# Sequence changes in a minibinder against a Chlamydiota acylphosphatase

The target is an acylphosphatase from an unclassified member of the Chlamydiota, and the sequence used may represent one domain of the protein.

Target sequence: MKKELHAIFKGCVQGVFFRATIVRHADNFPITGTVQNLSDGSVELYAQGEEATLLTFLNTITQNPGSARLTSVTHDLSEITTPLSSFQIKY

The site comprises a loop bearing Gln14, Gly15 and Phe17, the following helix from Phe18 to Arg24, the strand residues Asn37 and Ile89, and the loop residues Gly66, Ser67 and Tyr91. The starting design is an 88-residue minibinder that cannot be placed on the target with confidence.

Starting sequence: QKLILFLNLFKKISEMSFEEVVELADKIFSENPIFGLSIEDVTYEERVNVYRKIYEKYKDNESFTFNDFLQEAFLKLAKLLKEKRKSQ

In silico complex, binder last:
Amino acid sequence: MKKELHAIFKGCVQGVFFRATIVRHADNFPITGTVQNLSDGSVELYAQGEEATLLTFLNTITQNPGSARLTSVTHDLSEITTPLSSFQIKY
Amino acid sequence: QKLILFLNLFKKISEMSFEEVVELADKIFSENPIFGLSIEDVTYEERVNVYRKIYEKYKDNESFTFNDFLQEAFLKLAKLLKEKRKSQ
């Protein structure tokens, strides 16, 4: 059963190609979703897929953040209400 | 170079000419390899075509910044560089 992961990344995460890094990681997983800079300086991720895959994807991001420096990562899992067809940066 | 980057990251693409965006972006990517790959592996014309498609898609979006442009360009150039290596 597919779930939706919602994650918020805080730290030095904007202006350092972090959204592109997340998309690059996503290419290695059968997931859909969006990643977006928020006005408070954080990065917001929505990802949809199998729960174990989503958690592995999240761990991959936190272990390989590229030039970003993470100070906080929060997440939750929920049911999908609006299925997504691709993984892309949301502006 | 750091000053130029800081001053331009938050500028809206809608307030920049295509020529200005290309000059700044291509300089940044020439100086910073994309996932370890040099952009010189694709032609200037190919890189400009990537920049043009992004600029035309987003130039009327008042929320789309130069930072957002760099994110899109990074991804598309990465894909192009990867494809170039497969064909070799």

All structures and outcomes described here come from computational prediction rather than measurement. Each variant is made from, and compared with, the best design so far, called the baseline.

## 1. N67R+L75Q

Under N67R+L75Q, predicted binding to the target is worse. Both changes lie in binder helix 4, where one adds a positive charge and the other replaces a hydrophobic side chain with an amide. Neither design has a reliable pose, so contacts cannot explain the decline. The starting design remains the baseline.

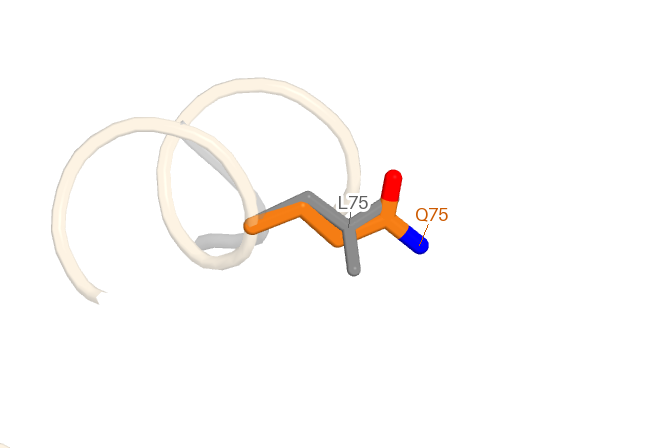
L75Q, with the old binder laid onto the new pose, the old side chain gray and the new one orange; target residues, blue in close-ups, are too distant to be drawn. Here and below, any dashes link polar atoms that lie close in one sampled model; some don't hold up in repeat predictions, and the text doesn't count them.

## 2. F64R

Grafting F64R onto the baseline is predicted to loosen its grip on the target. An aromatic residue in a binder loop becomes flexible and positively charged. With no dependable placement before or after, the cause is unclear, and the change is dropped.

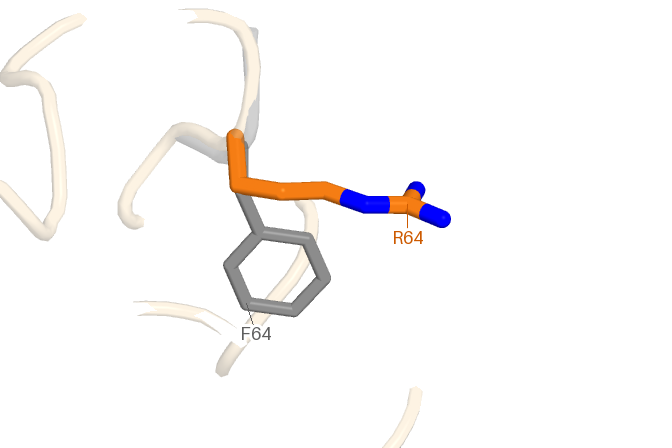
F64R, with the old binder laid onto the new pose and no target residue near enough to draw.

## 3. F64Y

The F64Y variant underperforms the baseline in the prediction. This change keeps the ring at the same loop position and adds only a hydroxyl group. The pose remains too uncertain to interpret, and the binder keeps Phe64.

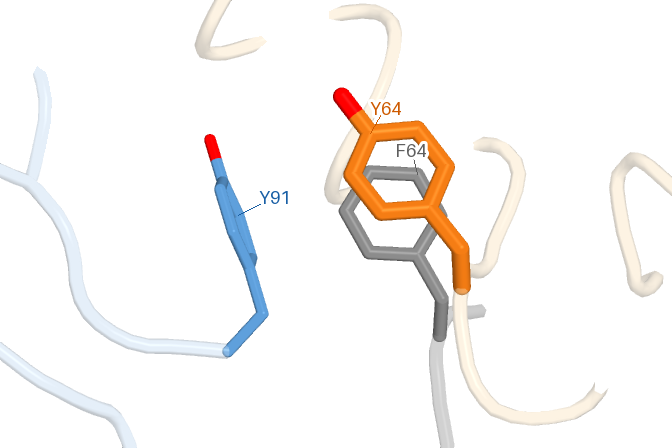
F64Y, shown with target Tyr91.

## 4. Q71S

The modelled interaction between the target and the Q71S variant suffers. Serine keeps this helix 4 position polar but shortens its reach considerably. No trustworthy contacts are available to show whether reach is the issue, and the change is discarded.

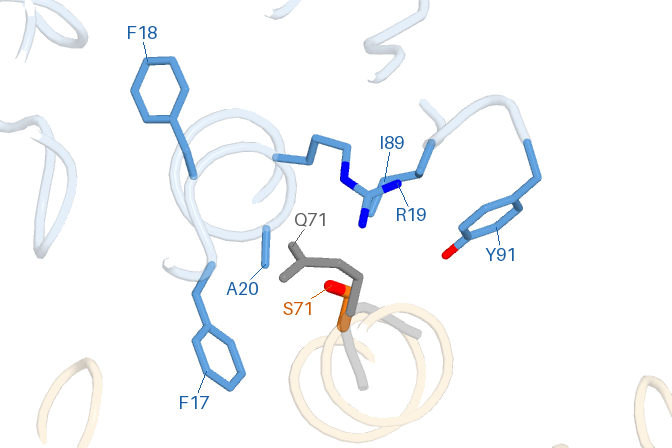
Q71S, shown with target Phe17, Phe18, Arg19, Ala20, Ile89 and Tyr91.

## 5. F64H+N67D

For F64H+N67D, predicted binding is essentially flat. The binder loop receives a smaller, more polar ring, and helix 4 gains a negative charge. The pose is still unresolved, and the result cannot distinguish two neutral changes from two that cancel. The baseline stays as it is.

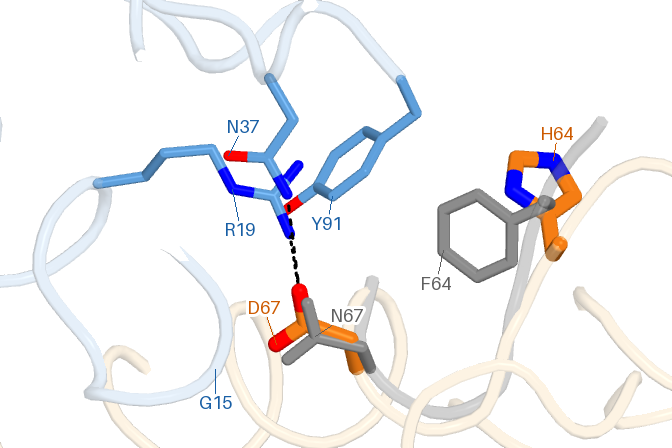
F64H+N67D, shown with target Gly15, Arg19, Asn37 and Tyr91.

## 6. E72I

Here E72I is examined, and computed binding is diminished by it. A carboxylate in binder helix 4 gives way to a branched hydrocarbon. Neither design docks convincingly enough to suggest a reason, and Glu72 is retained.

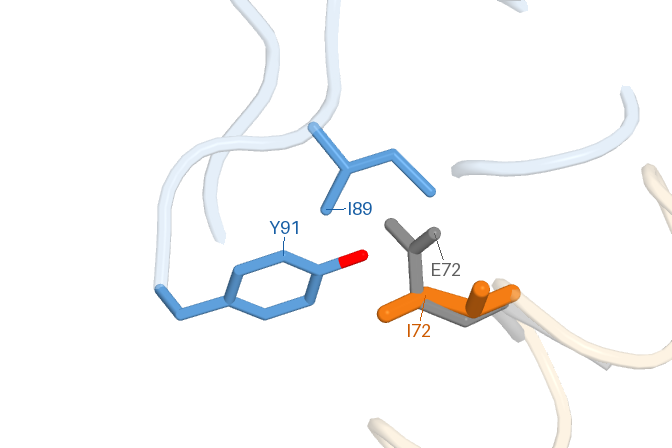
E72I, shown with target Ile89 and Tyr91.

## 7. Q71N+E72V

Under Q71N+E72V, binding is expected to be worse. The pair shortens an amide in helix 4 and removes the neighboring acid. The outcome resembles that of E72I, which also puts a β-branched hydrophobic residue at binder position 72, but there is no settled pose and the two changes are not separated. The pair is not adopted.

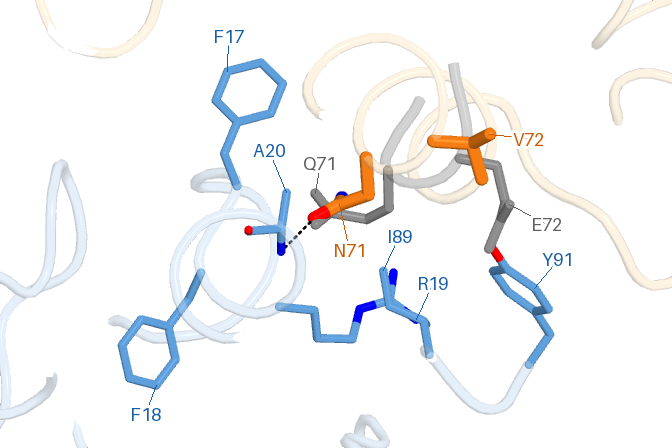
Q71N+E72V, shown with target Phe17, Phe18, Arg19, Ala20, Ile89 and Tyr91.

## 8. I34P

Grafting I34P onto the baseline improves its predicted grip on the target. The binder, previously without a defined placement, now adopts a confident pose in which its loop residue Pro34 rests against target Phe17. Proline restricts the backbone, and its ring packs well on aromatic faces, so it may both organize the loop and supply a suitable surface. I34P is carried forward into the new baseline.

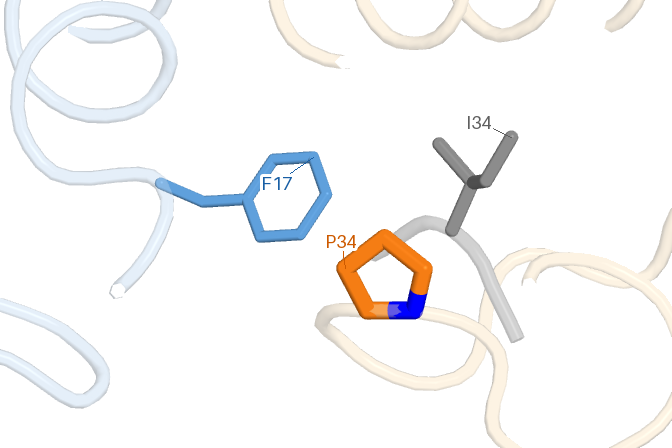
I34P, shown with target Phe17, with the old binder laid onto the new pose.

## 9. P34F+L75W

The P34F+L75W variant falls far below the baseline in predicted binding. In the baseline, binder Pro34 contacts target Phe17, while binder Leu75 in helix 4 nestles against target Ala20, Val23 and Ile89. The variant has no reliable pose. Phenylalanine may release the loop constraint, and tryptophan may be too bulky for the hydrophobic patch, though either alone could account for the loss. Both changes are dropped.

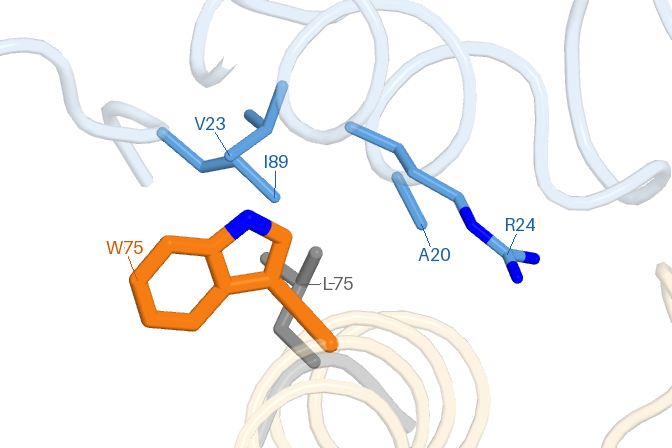
L75W, shown with target Ala20, Val23, Arg24 and Ile89.

## 10. F29W+E72R

The computed interaction between the target and the F29W+E72R variant suffers severely. Beforehand, Phe29 in binder helix 2 lies against target Phe17, and binder Glu72 both packs against and hydrogen-bonds to target Tyr91. Afterward, the binder cannot be placed with confidence. The larger ring may crowd Phe17, or the charge reversal may disrupt the contact with Tyr91. The baseline is unchanged.

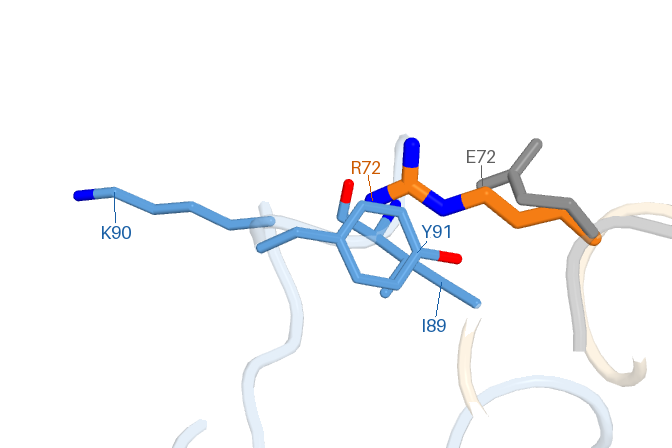
E72R, with the variant laid onto the earlier design's pose, beside target Ile89, Lys90 and Tyr91.

## 11. F64I

For F64I, predicted binding is sharply down. Binder Phe64 packs against target Tyr91 in the baseline, and this single change is enough to leave the pose undefined. Since isoleucine is also hydrophobic, the shape of the phenyl ring probably matters. The declines with arginine and even tyrosine, although seen before a pose emerged, are consistent with a specific preference for phenylalanine, which is kept.

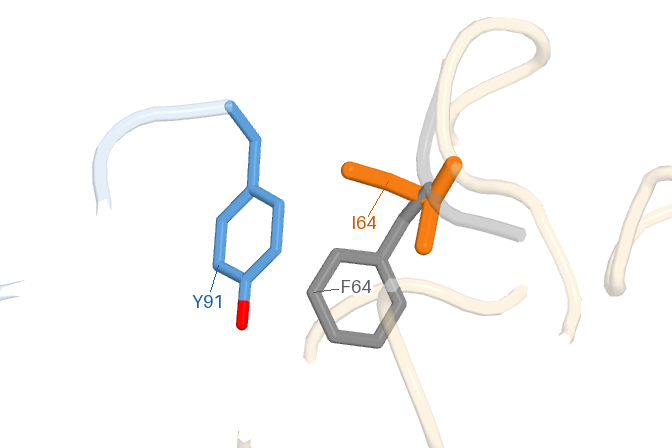
F64I, shown with target Tyr91.

## 12. P34F+D68Y

Here P34F+D68Y is examined, and modelled binding is greatly diminished. In the baseline, Asp68 of binder helix 4 forms a salt bridge with target Arg19 and sits against target Tyr91. Tyrosine cannot supply that charge, and the variant, which also gives up the proline beside target Phe17, loses its defined placement. Because P34F occurs in variant 9 as well, it could underlie both losses, so the cost of D68Y itself is unknown. Neither change is kept.

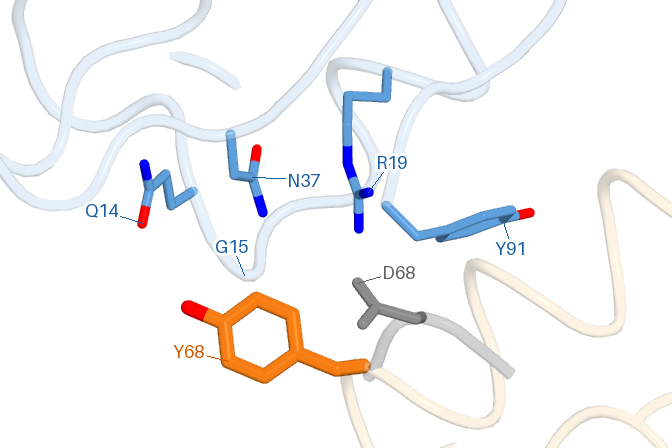
D68Y, shown with target Gln14, Gly15, Arg19, Asn37 and Tyr91.

## 13. N67D

Under N67D, predicted binding to the target is far better. Asn67 in binder helix 4 only grazes target Gly15, Arg19 and Asn37. Asp67 engages the same residues firmly, forming a salt bridge with Arg19 and hydrogen bonds with Asn37 and the backbone of Gly15.

The two side chains are nearly identical in size, so the gain most likely comes from placing a negative charge among a cation and hydrogen-bond donors. The same change brings no net benefit in variant 5, perhaps because that design lacks Pro34 or because F64H offsets it. N67D joins I34P in the baseline.

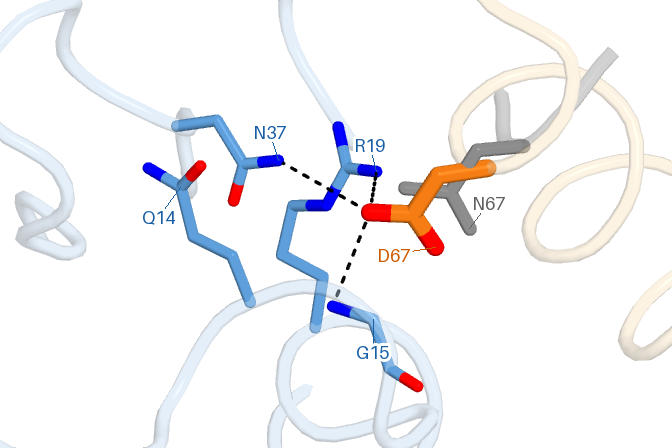
N67D, shown with target Gln14, Gly15, Arg19 and Asn37.

## 14. Q71N+A78F

Grafting Q71N+A78F onto the baseline tightens its modelled grip on the target. Both positions lie in binder helix 4. Gln71 packs against target Phe17, Arg19 and Ile89 and hydrogen-bonds to the backbone of Ala20; the shorter Asn71 preserves that bond while packing against Arg19 and Ala20. Binder Ala78 makes no persistent contact, whereas Phe78 reaches target Arg24. Binder Phe35 meanwhile loses its own contact with Arg24.

An aromatic ring is a good packing partner for arginine and may usefully extend the interface along the helix. No variant isolates either change, however, so the credit belongs to the pair, and both are carried forward.

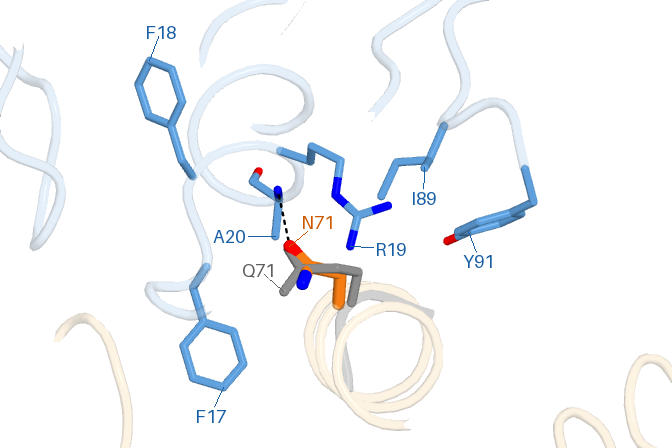
Q71N, shown with target Phe17, Phe18, Arg19, Ala20, Ile89 and Tyr91.

## 15. F35E

The F35E variant roughly matches the baseline in predicted binding. The binder loop residue Phe35 lies against target Thr21 and Gly66. Glu35 gives up that packing and instead makes a backbone hydrogen bond to target Arg24, with no salt bridge despite the opposite charges. The polar contact may compensate for the lost surface. The baseline keeps Phe35.

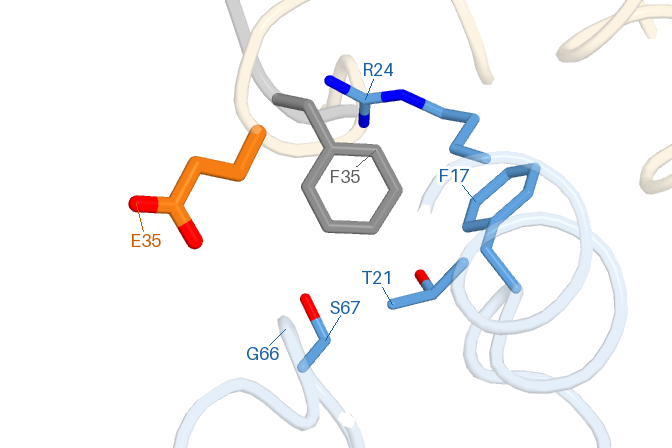
F35E, shown with target Phe17, Thr21, Arg24, Gly66 and Ser67.

## 16. P34W+D67H

The predicted interaction between the target and the P34W+D67H variant suffers heavily. The binder loses both the proline that meets target Phe17 and the carboxylate that engages target Gly15, Arg19 and Asn37, and no credible pose remains. Tryptophan cannot constrain a loop as proline does, and the larger, mostly neutral histidine is a poor partner for arginine. Both plausibly contribute, in unknown proportions, and both are discarded.

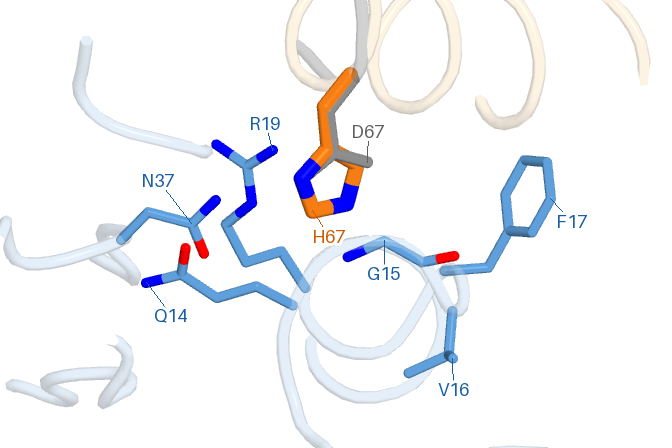
D67H, with the variant laid onto the earlier design's pose, beside target Gln14, Gly15, Val16, Phe17, Arg19 and Asn37.

## 17. F64V+D68V

For F64V+D68V, computed binding is steeply down. Binder Phe64 and Asp68 both contact target Tyr91 in the baseline, and Asp68 also pairs with target Arg19. With valine at both positions, the placement becomes uncertain. Given the result for F64I, removing the ring may be sufficient, and any further cost of removing the acid is unresolved. The baseline stands.

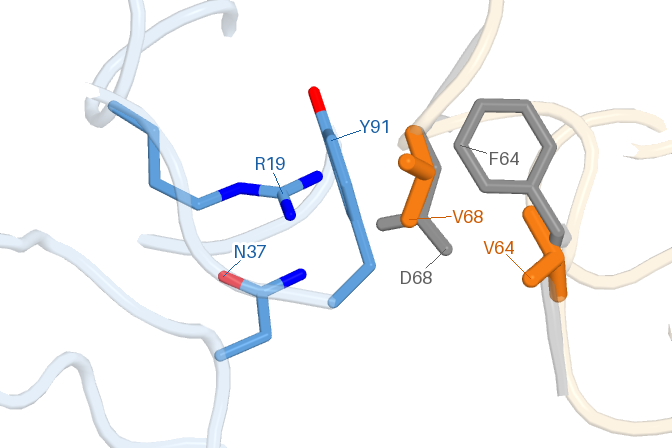
F64V+D68V, with the variant laid onto the earlier design's pose, beside target Arg19, Asn37 and Tyr91.

## 18. K12P

Here K12P is examined, and predicted binding is largely unaffected by it. Neither lysine nor proline at this binder loop position touches the target consistently. Elsewhere, binder Phe10 gains packing against target Gln14, and binder Asn71 against target Phe17, but these additions bring no evident advantage. The change is not adopted.

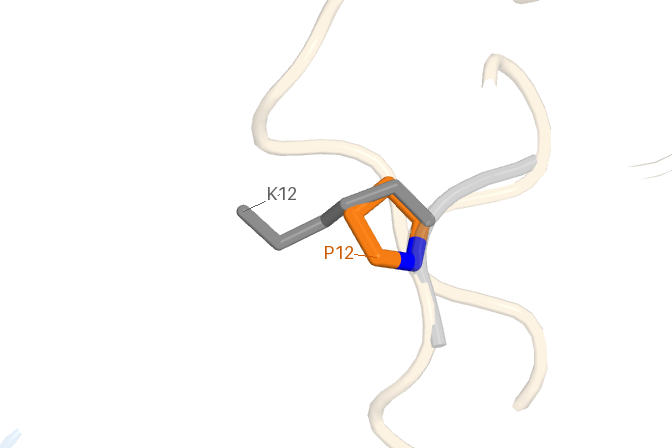
K12P, with no target residue near enough to draw.

## The resulting design and what the target favors

The best design overall is variant 14, which carries I34P+N67D+Q71N+A78F. It has a confidently modelled interface and is predicted to bind far better than the starting design.

Final sequence: QKLILFLNLFKKISEMSFEEVVELADKIFSENPPFGLSIEDVTYEERVNVYRKIYEKYKDNESFTFDDFLNEAFLKLFKLLKEKRKSQ

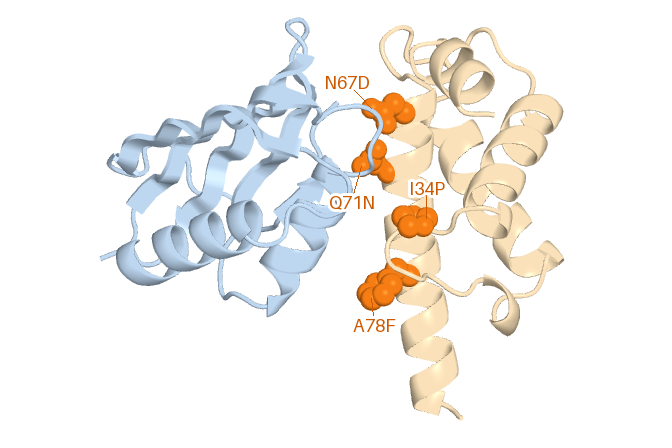
The whole final complex, with the target pale blue, the binder pale orange and the side chains that differ from the start as orange spheres.

The predictions favor a binder whose helix 4 presents short acidic side chains to target Arg19. The clearest evidence is for binder Asp67, which also bonds to target Gly15 and Asn37, while binder Asp68 adds a neighboring salt bridge. Farther along, the favored helix offers an amide at position 71 to the backbone of target Ala20, a glutamate at 72 to Tyr91, and a leucine at 75 to Ala20, Val23 and Ile89. Binder Phe78 covers target Arg24, although its benefit is seen only together with Asn71.

The predictions also favor close packing around the target's Phe17 and Tyr91. Phe17 is met by binder Pro34, whose introduction first yields a confident pose, along with Phe29, Leu70 and Phe74. Tyr91 is met by binder Phe64 and Tyr58. The roles of Tyr58, Leu70 and Phe74 rest on modelled contacts alone, whereas binder positions 12 and 35 each tolerate the one substitution tried.

The predictions argue against replacing binder Phe64, even with another hydrophobic residue, and against exchanging Glu72 for a branched hydrocarbon. With less certainty, because the changes come in pairs, they also disfavor large aromatics at position 34, tryptophan at 29 or 75, glutamine at 75, arginine at 67 or 72, and removal of the acids at 67 and 68.